Study questions: a helical minibinder and a Collinsella sugar transporter subunit

One methionine, on a helix of the target, sits at the center of this binding site, where several binder side chains crowd around it. The target is PTS sugar transporter subunit IIA from Collinsella; proteins of this family relay phosphate during bacterial sugar uptake. Everything said here about structure or binding is a plausible estimate from a computer model, not a laboratory result.

Target sequence: MRYLVLVSHGTLAQGVHSVLKMLMGENPLVLSTSLEDGMGADAFTERFRETVSVVGEGDEVVLLGDIVGGSPLTLSMNVLQERGLLSSAIVFGGMSLPMAIAALMKLDAEDPADIRAEIANEGRAGVRELEVSDTDEDEDEDL
Starting binder, 72 residues: QSREEEHRIFREFQRLFVKFRIAQRAARSPDGNERDRRRYRRARAELLRLVERYPDYIERDMPKFLAFLEAQ

Predicted structure:
């Protein structure tokens, strides 16, 4: 089994998770937790252990966090290392909704490199400054 | 085979699937109106055209998401 695990400062991870549910339905392989305001490292570490308790020894993890080098990612990686799950894990910071969607859409991929590539591609492609122009109008129907 | 082409197909599928799911849920809401139903029909048609254009890629990589196209 391969799990998608979302971590963040505050409820960002749960917000992303809620959109994944809206778009792709409930999926027991998608887990989320967060470092809440005032929560210390030990409390988050225990919460993360509980969150990933369903992940078995032969399973794999795709871990997305909000900030590279932030405590949610760092503490989560420490727990995965204790469980022997980190060496096979795919880990990204800078999580965006397109990254999470790509991760879930590709979660079953035979080659983990395909998951890694699509997450990175969608993360980069999703950061675009949109052109604004007074002469452009939405050409779709009256949306 | 082209990795860049596969990324383009995936990106378009992701965009159209999101658009379709949002429109589907709005059209199925108790508060849904005729504009919502029109958006749903258009979004569904657009996604189906992509699926028909790249059947091998979509069937290989995205089969579990095609079931949403059969939902009302």
């Amino acid at each position: 089994m391969r799990y998608l695990v979302l971590v963040s400062h505050g409820t960002l991870a749960q917000g992303v998770h809620s959109v994944l549910k809206m778009l792709m339905g409930e999926n027991p392989l998608v887990l989320s937790t967060s470092l809440e305001d005032g929560m210390g490292a030990d409390a988050f570490t225990e919460r993360f252990r509980e969150t990933v308790s369903v992940v078995g020894e032969g399973d794999e993890v795709v871990l997305l966090g909000d900030i590279v080098g932030g405590s949610p990612l760092t503490l989560s990686m420490n727990v995965l290392q204790e469980r022997g799950l980190l060496s096979s894990a795919i880990v990204f910071g800078g999580m965006s909704l397109p990254m999470a969607i790509a991760a879930l859409m590709k979660l079953d991929a035979e080659d983990p490199a395909d998951i890694r590539a699509e997450i990175a591609n969608e993360g980069r492609a999703g950061v675009r400054e949109l052109e604004v122009s007074d002469t452009d109008e939405d050409e779709d129907e009256d949306l | 085979q082209s990795r860049e082409e596969e990324h383009r197909i995936f990106r378009e599928f992701q965009r159209l699937f999101v658009k379709f799911r949002i429109a589907q849920r709005a059209a199925r809401s108790p508060d849904g109106n005729e504009r919502d139903r029109r958006r749903y029909r258009r979004a569904r048609a657009e996604l189906l055209r992509l699926v028909e254009r790249y059947p091998d890629y979509i069937e290989r990589d995205m089969p579990k998401f095609l079931a949403f196209l059969e939902a009302q």

The central methionine is the target's M105. In the starting design it is contacted by the binder's F10, F13, Q14, F17, M62 and F65. To one side lie the target's M22, L23 and M24, which are greasy; to the other lie its acids E118 and E122. A loop near the target's C-terminus, including D140, E141 and D142, adds more negative charge. Each mutant below is compared with the parent sequence, meaning the best design up to that point.

1. Q: R21 lies in the binder's helix 1. What does R21I do to the starting design?
A: The modelled interface deteriorates badly, and the parent sequence stays as it was. R21 hydrogen-bonds to the backbone of the target's M22 and L23 and rests against L23. The mutant's placement is too uncertain to read new contacts. A likely reason for the loss is that isoleucine, though greasy enough for L23, cannot form hydrogen bonds through its side chain.

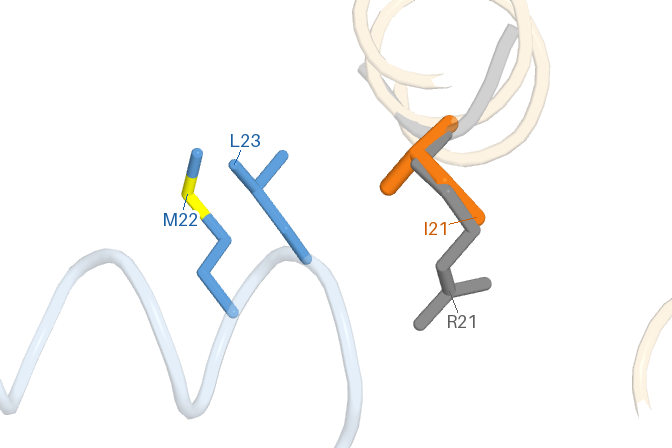
Close-up of R21I, with the old side chain gray, the new one orange and the target's M22 and L23 blue. Dashes in these pictures mark polar contacts in a single prediction; the text goes by what most predictions agree on, which may be fewer bonds.

2. Q: Y57 is in helix 3 of the binder. How does the complex respond to Y57E?
A: The mutation is predicted to destabilize the complex, so it is not kept. Y57 has only a marginal contact with the target's K106, and the mutant's pose is unreliable. Charge alone would favor glutamate beside a lysine, so the contacts do not explain this result.

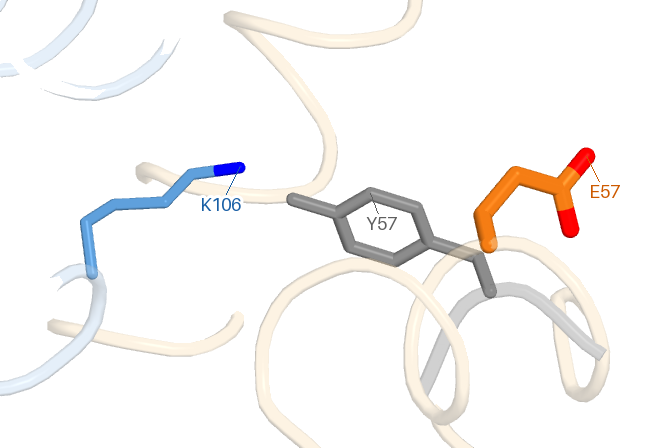
Close-up of Y57E with the target's K106.

3. Q: A23, in helix 1, has a small side chain. What follows from A23R?
A: Predicted affinity is essentially unchanged, and the parent sequence stands. A23 has no lasting contact with the target, whereas R23 reaches D140 and forms a salt bridge with it. The charges match, yet the new contact brings no visible gain; perhaps a single pairing at the edge of the site counts for little here.

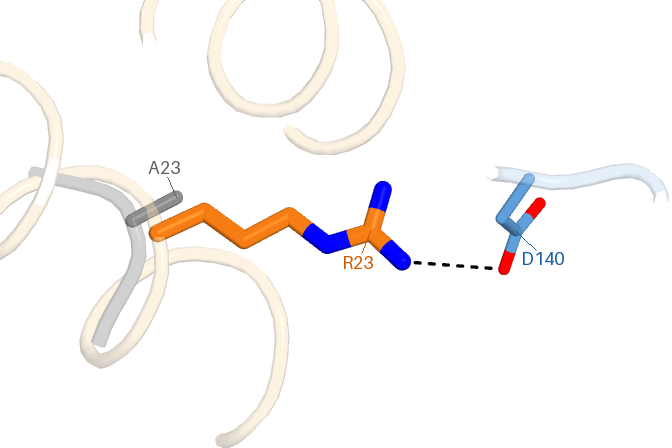
Close-up of A23R with the target's D140.

4. Q: M62 sits in a loop of the binder. Does M62L matter?
A: Hardly: the mutant is predicted to bind about as well as the parent sequence, which is retained. M62 lies against the target's M105, and L62 keeps only a slight touch there. Both side chains are greasy and similar in size, which may be why the swap is tolerated.

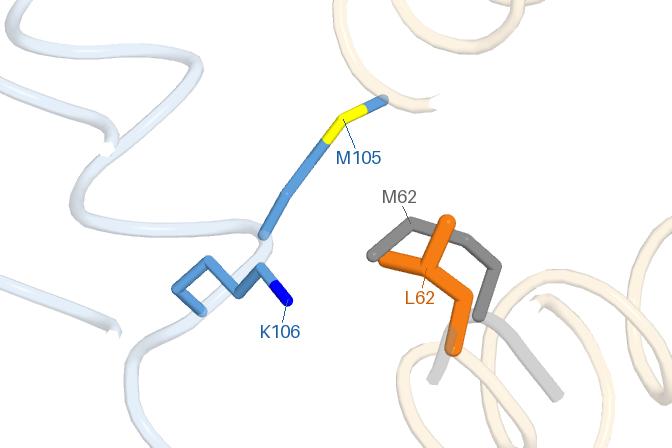
Close-up of M62L with the target's M105 and K106.

5. Q: One mutant carries F10G+R35M, the first mutation in helix 1 and the second in helix 2. What happens?
A: Predicted affinity is lower, and neither mutation is carried forward. F10 covers the target's A102, M105, K106, E118 and E122, while R35 has no steady contact. Glycine has no side chain to fill that space, a plausible cause of the loss. Still, the two mutations came together and the mutant's pose is uncertain, so the effect cannot be assigned to either one.

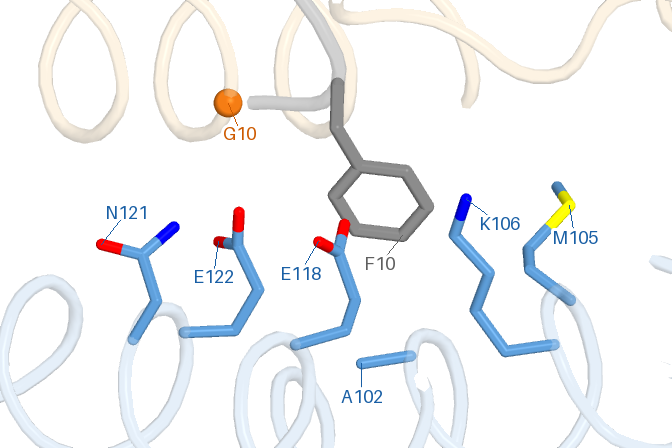
Close-up of F10G with the target's A102, M105, K106, E118, N121 and E122.

6. Q: Position 21 again, now with a reversed charge: what does R21D do?
A: It is predicted to destabilize the complex strongly, leaving the parent sequence in place. The arginine's hydrogen bonds to the backbone of the target's M22 and L23 have no dependable replacement in the model. Aspartate is shorter and negatively charged, so it probably cannot do the same job.

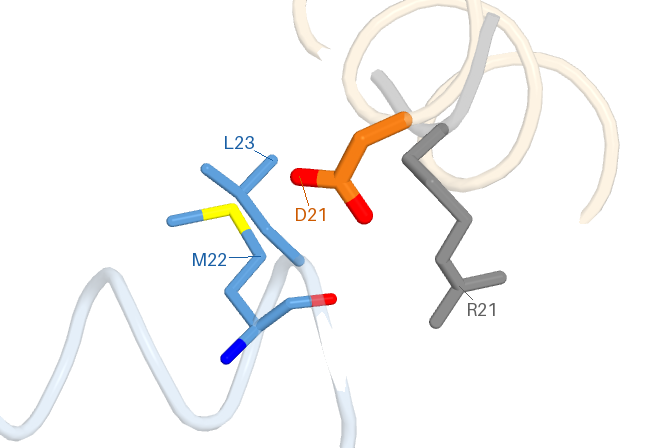
Close-up of R21D, laid onto the earlier design's pose, with the target's M22 and L23.

7. Q: R38 is in helix 2. What is the effect of R38V?
A: There is no real change in predicted affinity, and the parent sequence carries on. Neither R38 nor V38 makes a lasting contact with the target. A side chain that takes no part in the interface can presumably be exchanged at little cost.

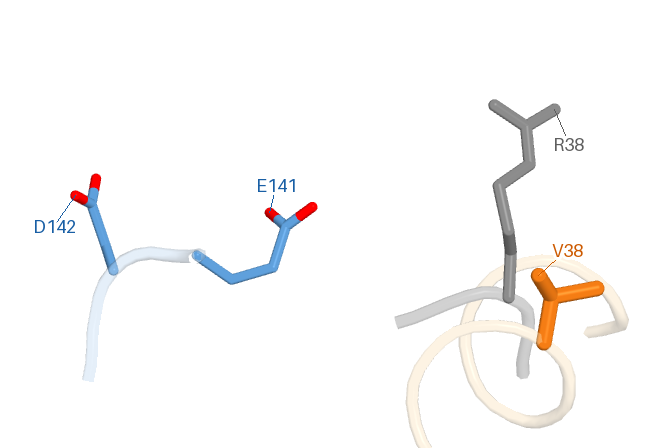
Close-up of R38V with the target's E141 and D142.

8. Q: And R38H, at the same helix 2 position?
A: The modelled interface again comes out level, so the parent sequence is kept. H38, like R38, has no steady partner on the target. The acids of the nearby loop do not seem to draw in either side chain firmly, which fits the neutral result.

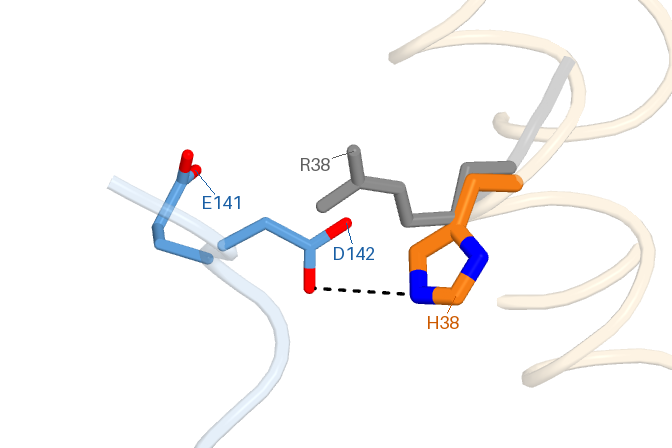
Close-up of R38H with the target's E141 and D142.

9. Q: Could a large aromatic residue serve at position 21, as in R21W?
A: Not according to the model: predicted affinity is far lower, and the mutation is dropped. The parent's arginine combines contact with the target's L23 and hydrogen bonds to the backbone of M22 and L23. No trustworthy pose shows what W21 does instead. Tryptophan offers bulk but lacks arginine's charge and most of its hydrogen-bonding capacity, a likely handicap.

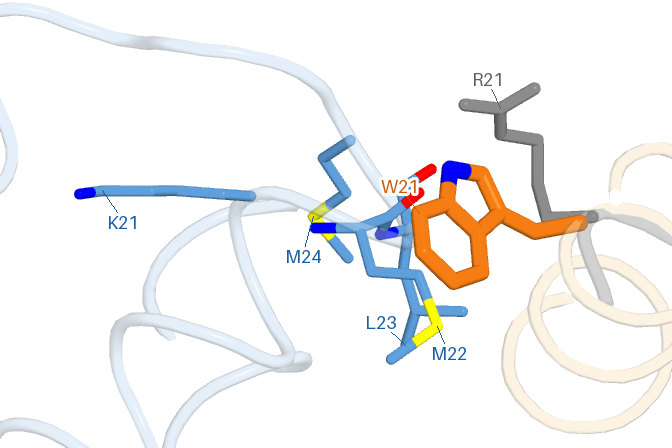
Close-up of R21W, laid onto the earlier design's pose, with the target's K21, M22, L23 and M24.

10. Q: R3Y+F68L changes both ends of the binder, in helix 1 and helix 4. What is the result?
A: The modelled interface deteriorates, and both mutations are set aside. R3 forms a salt bridge with the target's D114, and F68 rests on its M24. Tyrosine cannot supply the positive charge for that bridge, and leucine is smaller than phenylalanine. Either change could be responsible; the pair was tried only together, and the mutant's contacts cannot be read with confidence.

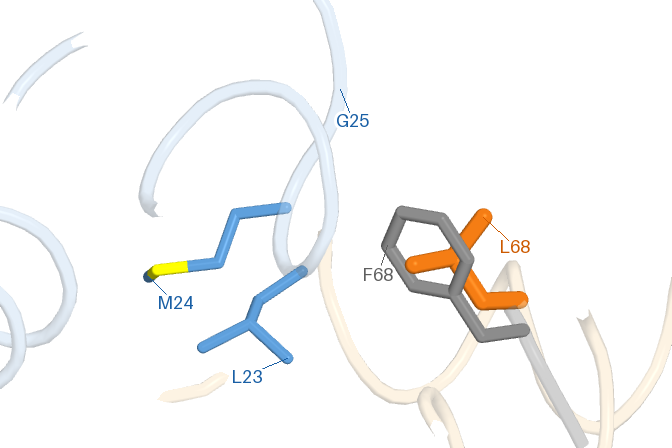
Close-up of F68L with the target's L23, M24 and G25.

11. Q: R11 lies in helix 1. What does R11H do?
A: Predicted affinity is higher, and the mutant becomes the new parent sequence. R11 has a salt bridge with the target's E122, a hydrogen bond to N121 and contact with A125. H11 keeps only E122, through a hydrogen bond and close contact, while the binder's Q14 gains a hydrogen bond to the backbone of A102. Histidine can evidently still serve the acid, but a shorter list of contacts at position 11 does not fully explain a gain.

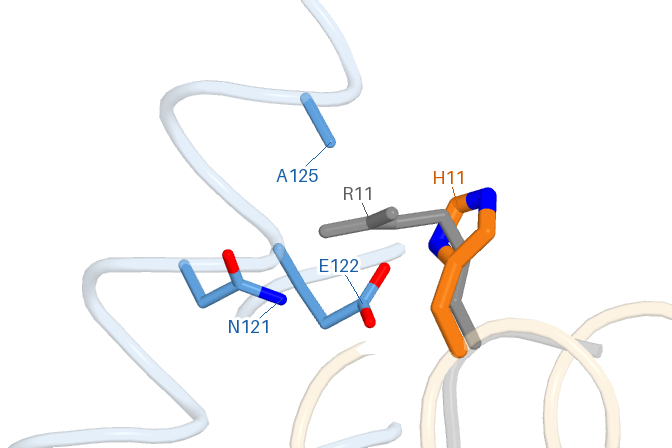
Close-up of R11H with the target's N121, E122 and A125.

12. Q: To the R11H parent, R25I+F65W is added, in helices 1 and 4. What now?
A: The pair is predicted to stabilize the complex further, and both mutations join the parent sequence. I25 still lies against the target's M22, as R25 did. W65 keeps the contacts of F65 with M24 and M105, adds L104, and hydrogen-bonds to the backbone of M105. Elsewhere, V18 moves from L23 to I101, and H7 loses A117 and N121. Tryptophan's larger, partly polar ring suits its new contacts, but this mutant alone cannot divide the credit between the two mutations.

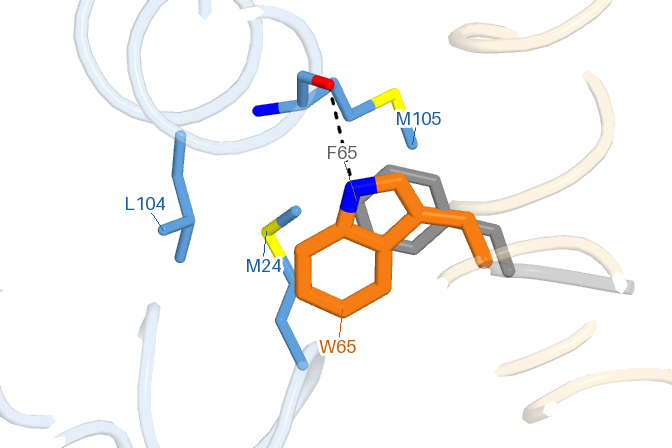
Close-up of F65W with the target's M24, L104 and M105.

13. Q: V18, in helix 1, is lengthened slightly by V18I. Is there an effect?
A: None worth the name; predicted affinity matches that of the parent sequence, which remains. Both side chains sit against the target's I101. The binder's F17 gains M24 and F68 gains G25, while R42 loses its salt bridge with D140. Valine and isoleucine are both greasy and close in size, so a neutral outcome is unsurprising.

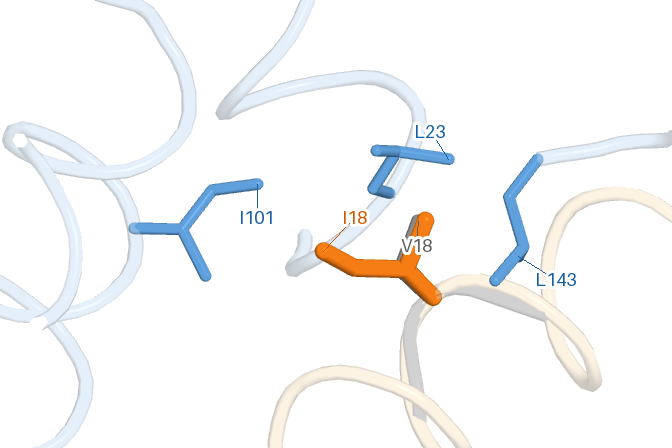
Close-up of V18I with the target's L23, I101 and L143.

14. Q: What does F10E, a single mutation in helix 1, do?
A: It is predicted to destabilize the complex severely, and the parent sequence is unchanged. F10 covers the target's A102, M105, K106, E118 and E122. E10 does win a salt bridge with K106, but it also places a negative charge near E118. The binder's H7 loses its contacts with E118, and Q14 its hydrogen bond to the backbone of A102. One salt bridge probably cannot repay the lost aromatic surface and the added repulsion.

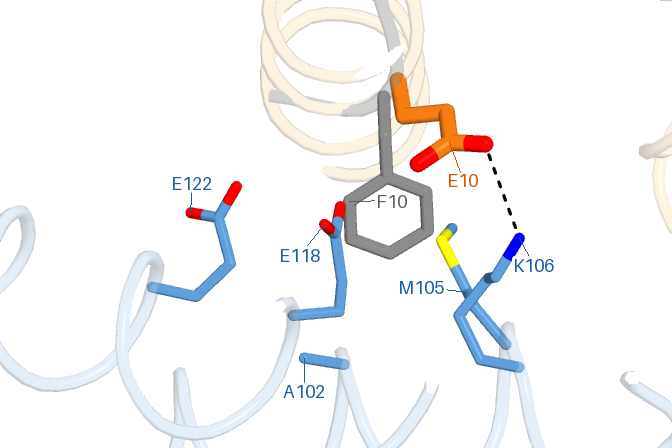
Close-up of F10E with the target's A102, M105, K106, E118 and E122.

15. Q: H7 is one turn earlier in the same helix. How does H7R fare?
A: It makes no clear difference to predicted affinity, and H7 stays. The histidine hydrogen-bonds to the target's E118 and rests against it; R7 lies on N121 instead. Arginine's charge would suit E118, yet the model does not pair them. The exchange of one polar neighbor for another may roughly balance out.

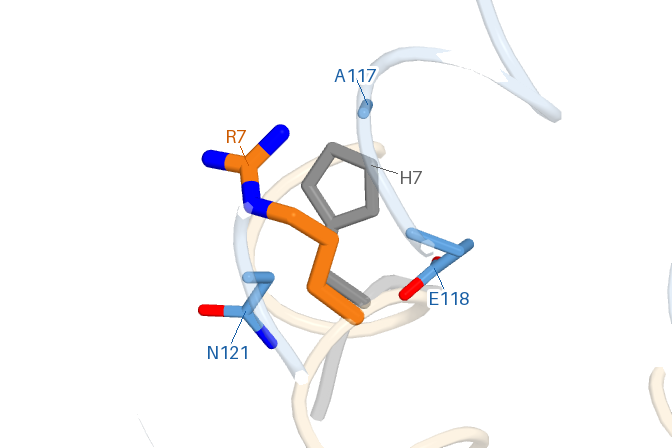
Close-up of H7R with the target's A117, E118 and N121.

16. Q: A23R returns, this time on the parent carrying R11H, R25I and F65W. Is the answer the same as before?
A: No: here the modelled interface improves, and A23R enters the parent sequence. Oddly, R23 has no lasting contact with the target in this setting, although it bridged to D140 in the starting design without any gain. The contacts therefore do not account for the improvement, and the benefit appears to depend on the surrounding sequence.

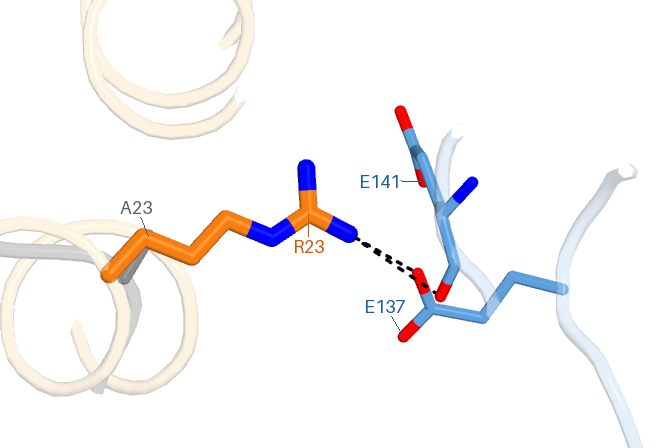
Close-up of A23R with the target's E137 and E141.

17. Q: W65F puts the original phenylalanine back in helix 4. What does that cost?
A: Predicted affinity falls, so W65 stays. F65 keeps the target's M24 and M105 but loses L104 and the hydrogen bond to the backbone of M105. New contacts from the binder's K19 to the backbone of D140 and from K64 to D108 do not make up for this. The single change isolates position 65: tryptophan's extra size and its polar ring nitrogen are the likely advantage.

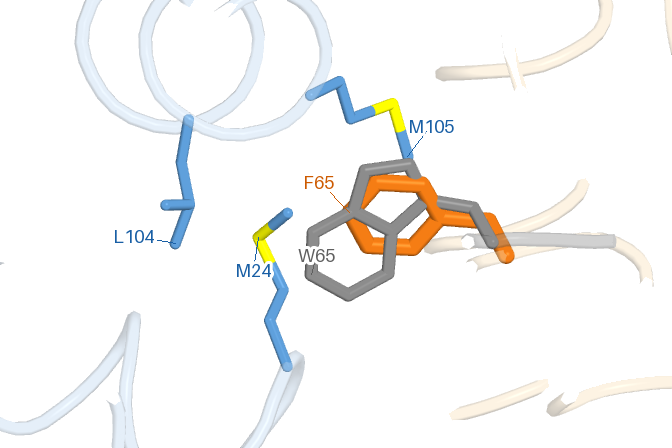
Close-up of W65F with the target's M24, L104 and M105.

The best design overall is the parent sequence left after this last mutant. It carries R11H, A23R, R25I and F65W, and its predicted improvement over the starting design is large.

Final binder: QSREEEHRIFHEFQRLFVKFRIRQIAARSPDGNERDRRRYRRARAELLRLVERYPDYIERDMPKWLAFLEAQ

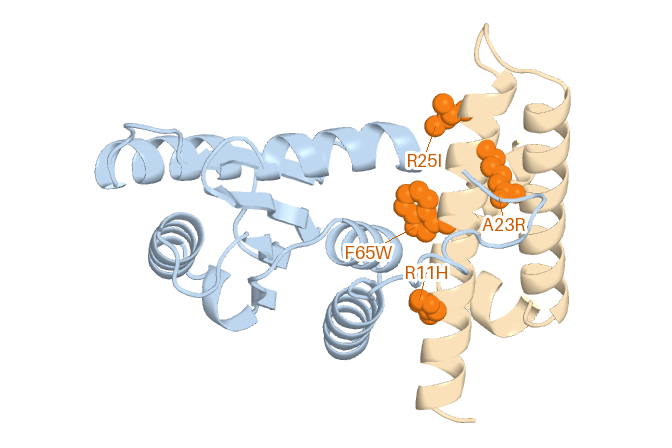
The whole final complex, with the target pale blue, the binder pale orange and the side chains that differ from the start shown as orange spheres.

Q: What does this target want from a binder?
A: The predictions favor a broad aromatic surface around the target's M105. Position 10 calls for phenylalanine: glutamate alone is very costly there, and glycine also fares poorly, though it was tried alongside R35M. Position 65 favors tryptophan over phenylalanine, with contact to M24, L104 and M105 and a hydrogen bond to the backbone.

Position 21 needs arginine. Isoleucine, aspartate and tryptophan all bring large predicted losses, so neither grease, negative charge nor bulk replaces its hydrogen bonds to the backbone of M22 and L23. At position 11, facing E122, histidine is preferred to arginine, so a full salt bridge is not always the better choice. Tyrosine is favored over glutamate at position 57, for reasons the contacts leave open.

Other positions are more forgiving. Valine and isoleucine are equivalent at 18, as are histidine and arginine at 7 and methionine and leucine at 62, while 38 accepts arginine, valine or histidine. Some lessons stay tentative: isoleucine at 25 arrived together with F65W, R3 and F68 were changed only as a pair, and arginine at 23 helps in one background but not in another.

What to avoid, on these predictions, is negative charge at positions 10, 21 and 57, and the loss of aromatic bulk over M105. It is also unwise to judge a mutation by its number of contacts alone, since A23R gains a salt bridge where it does not help and helps where it has no steady contact.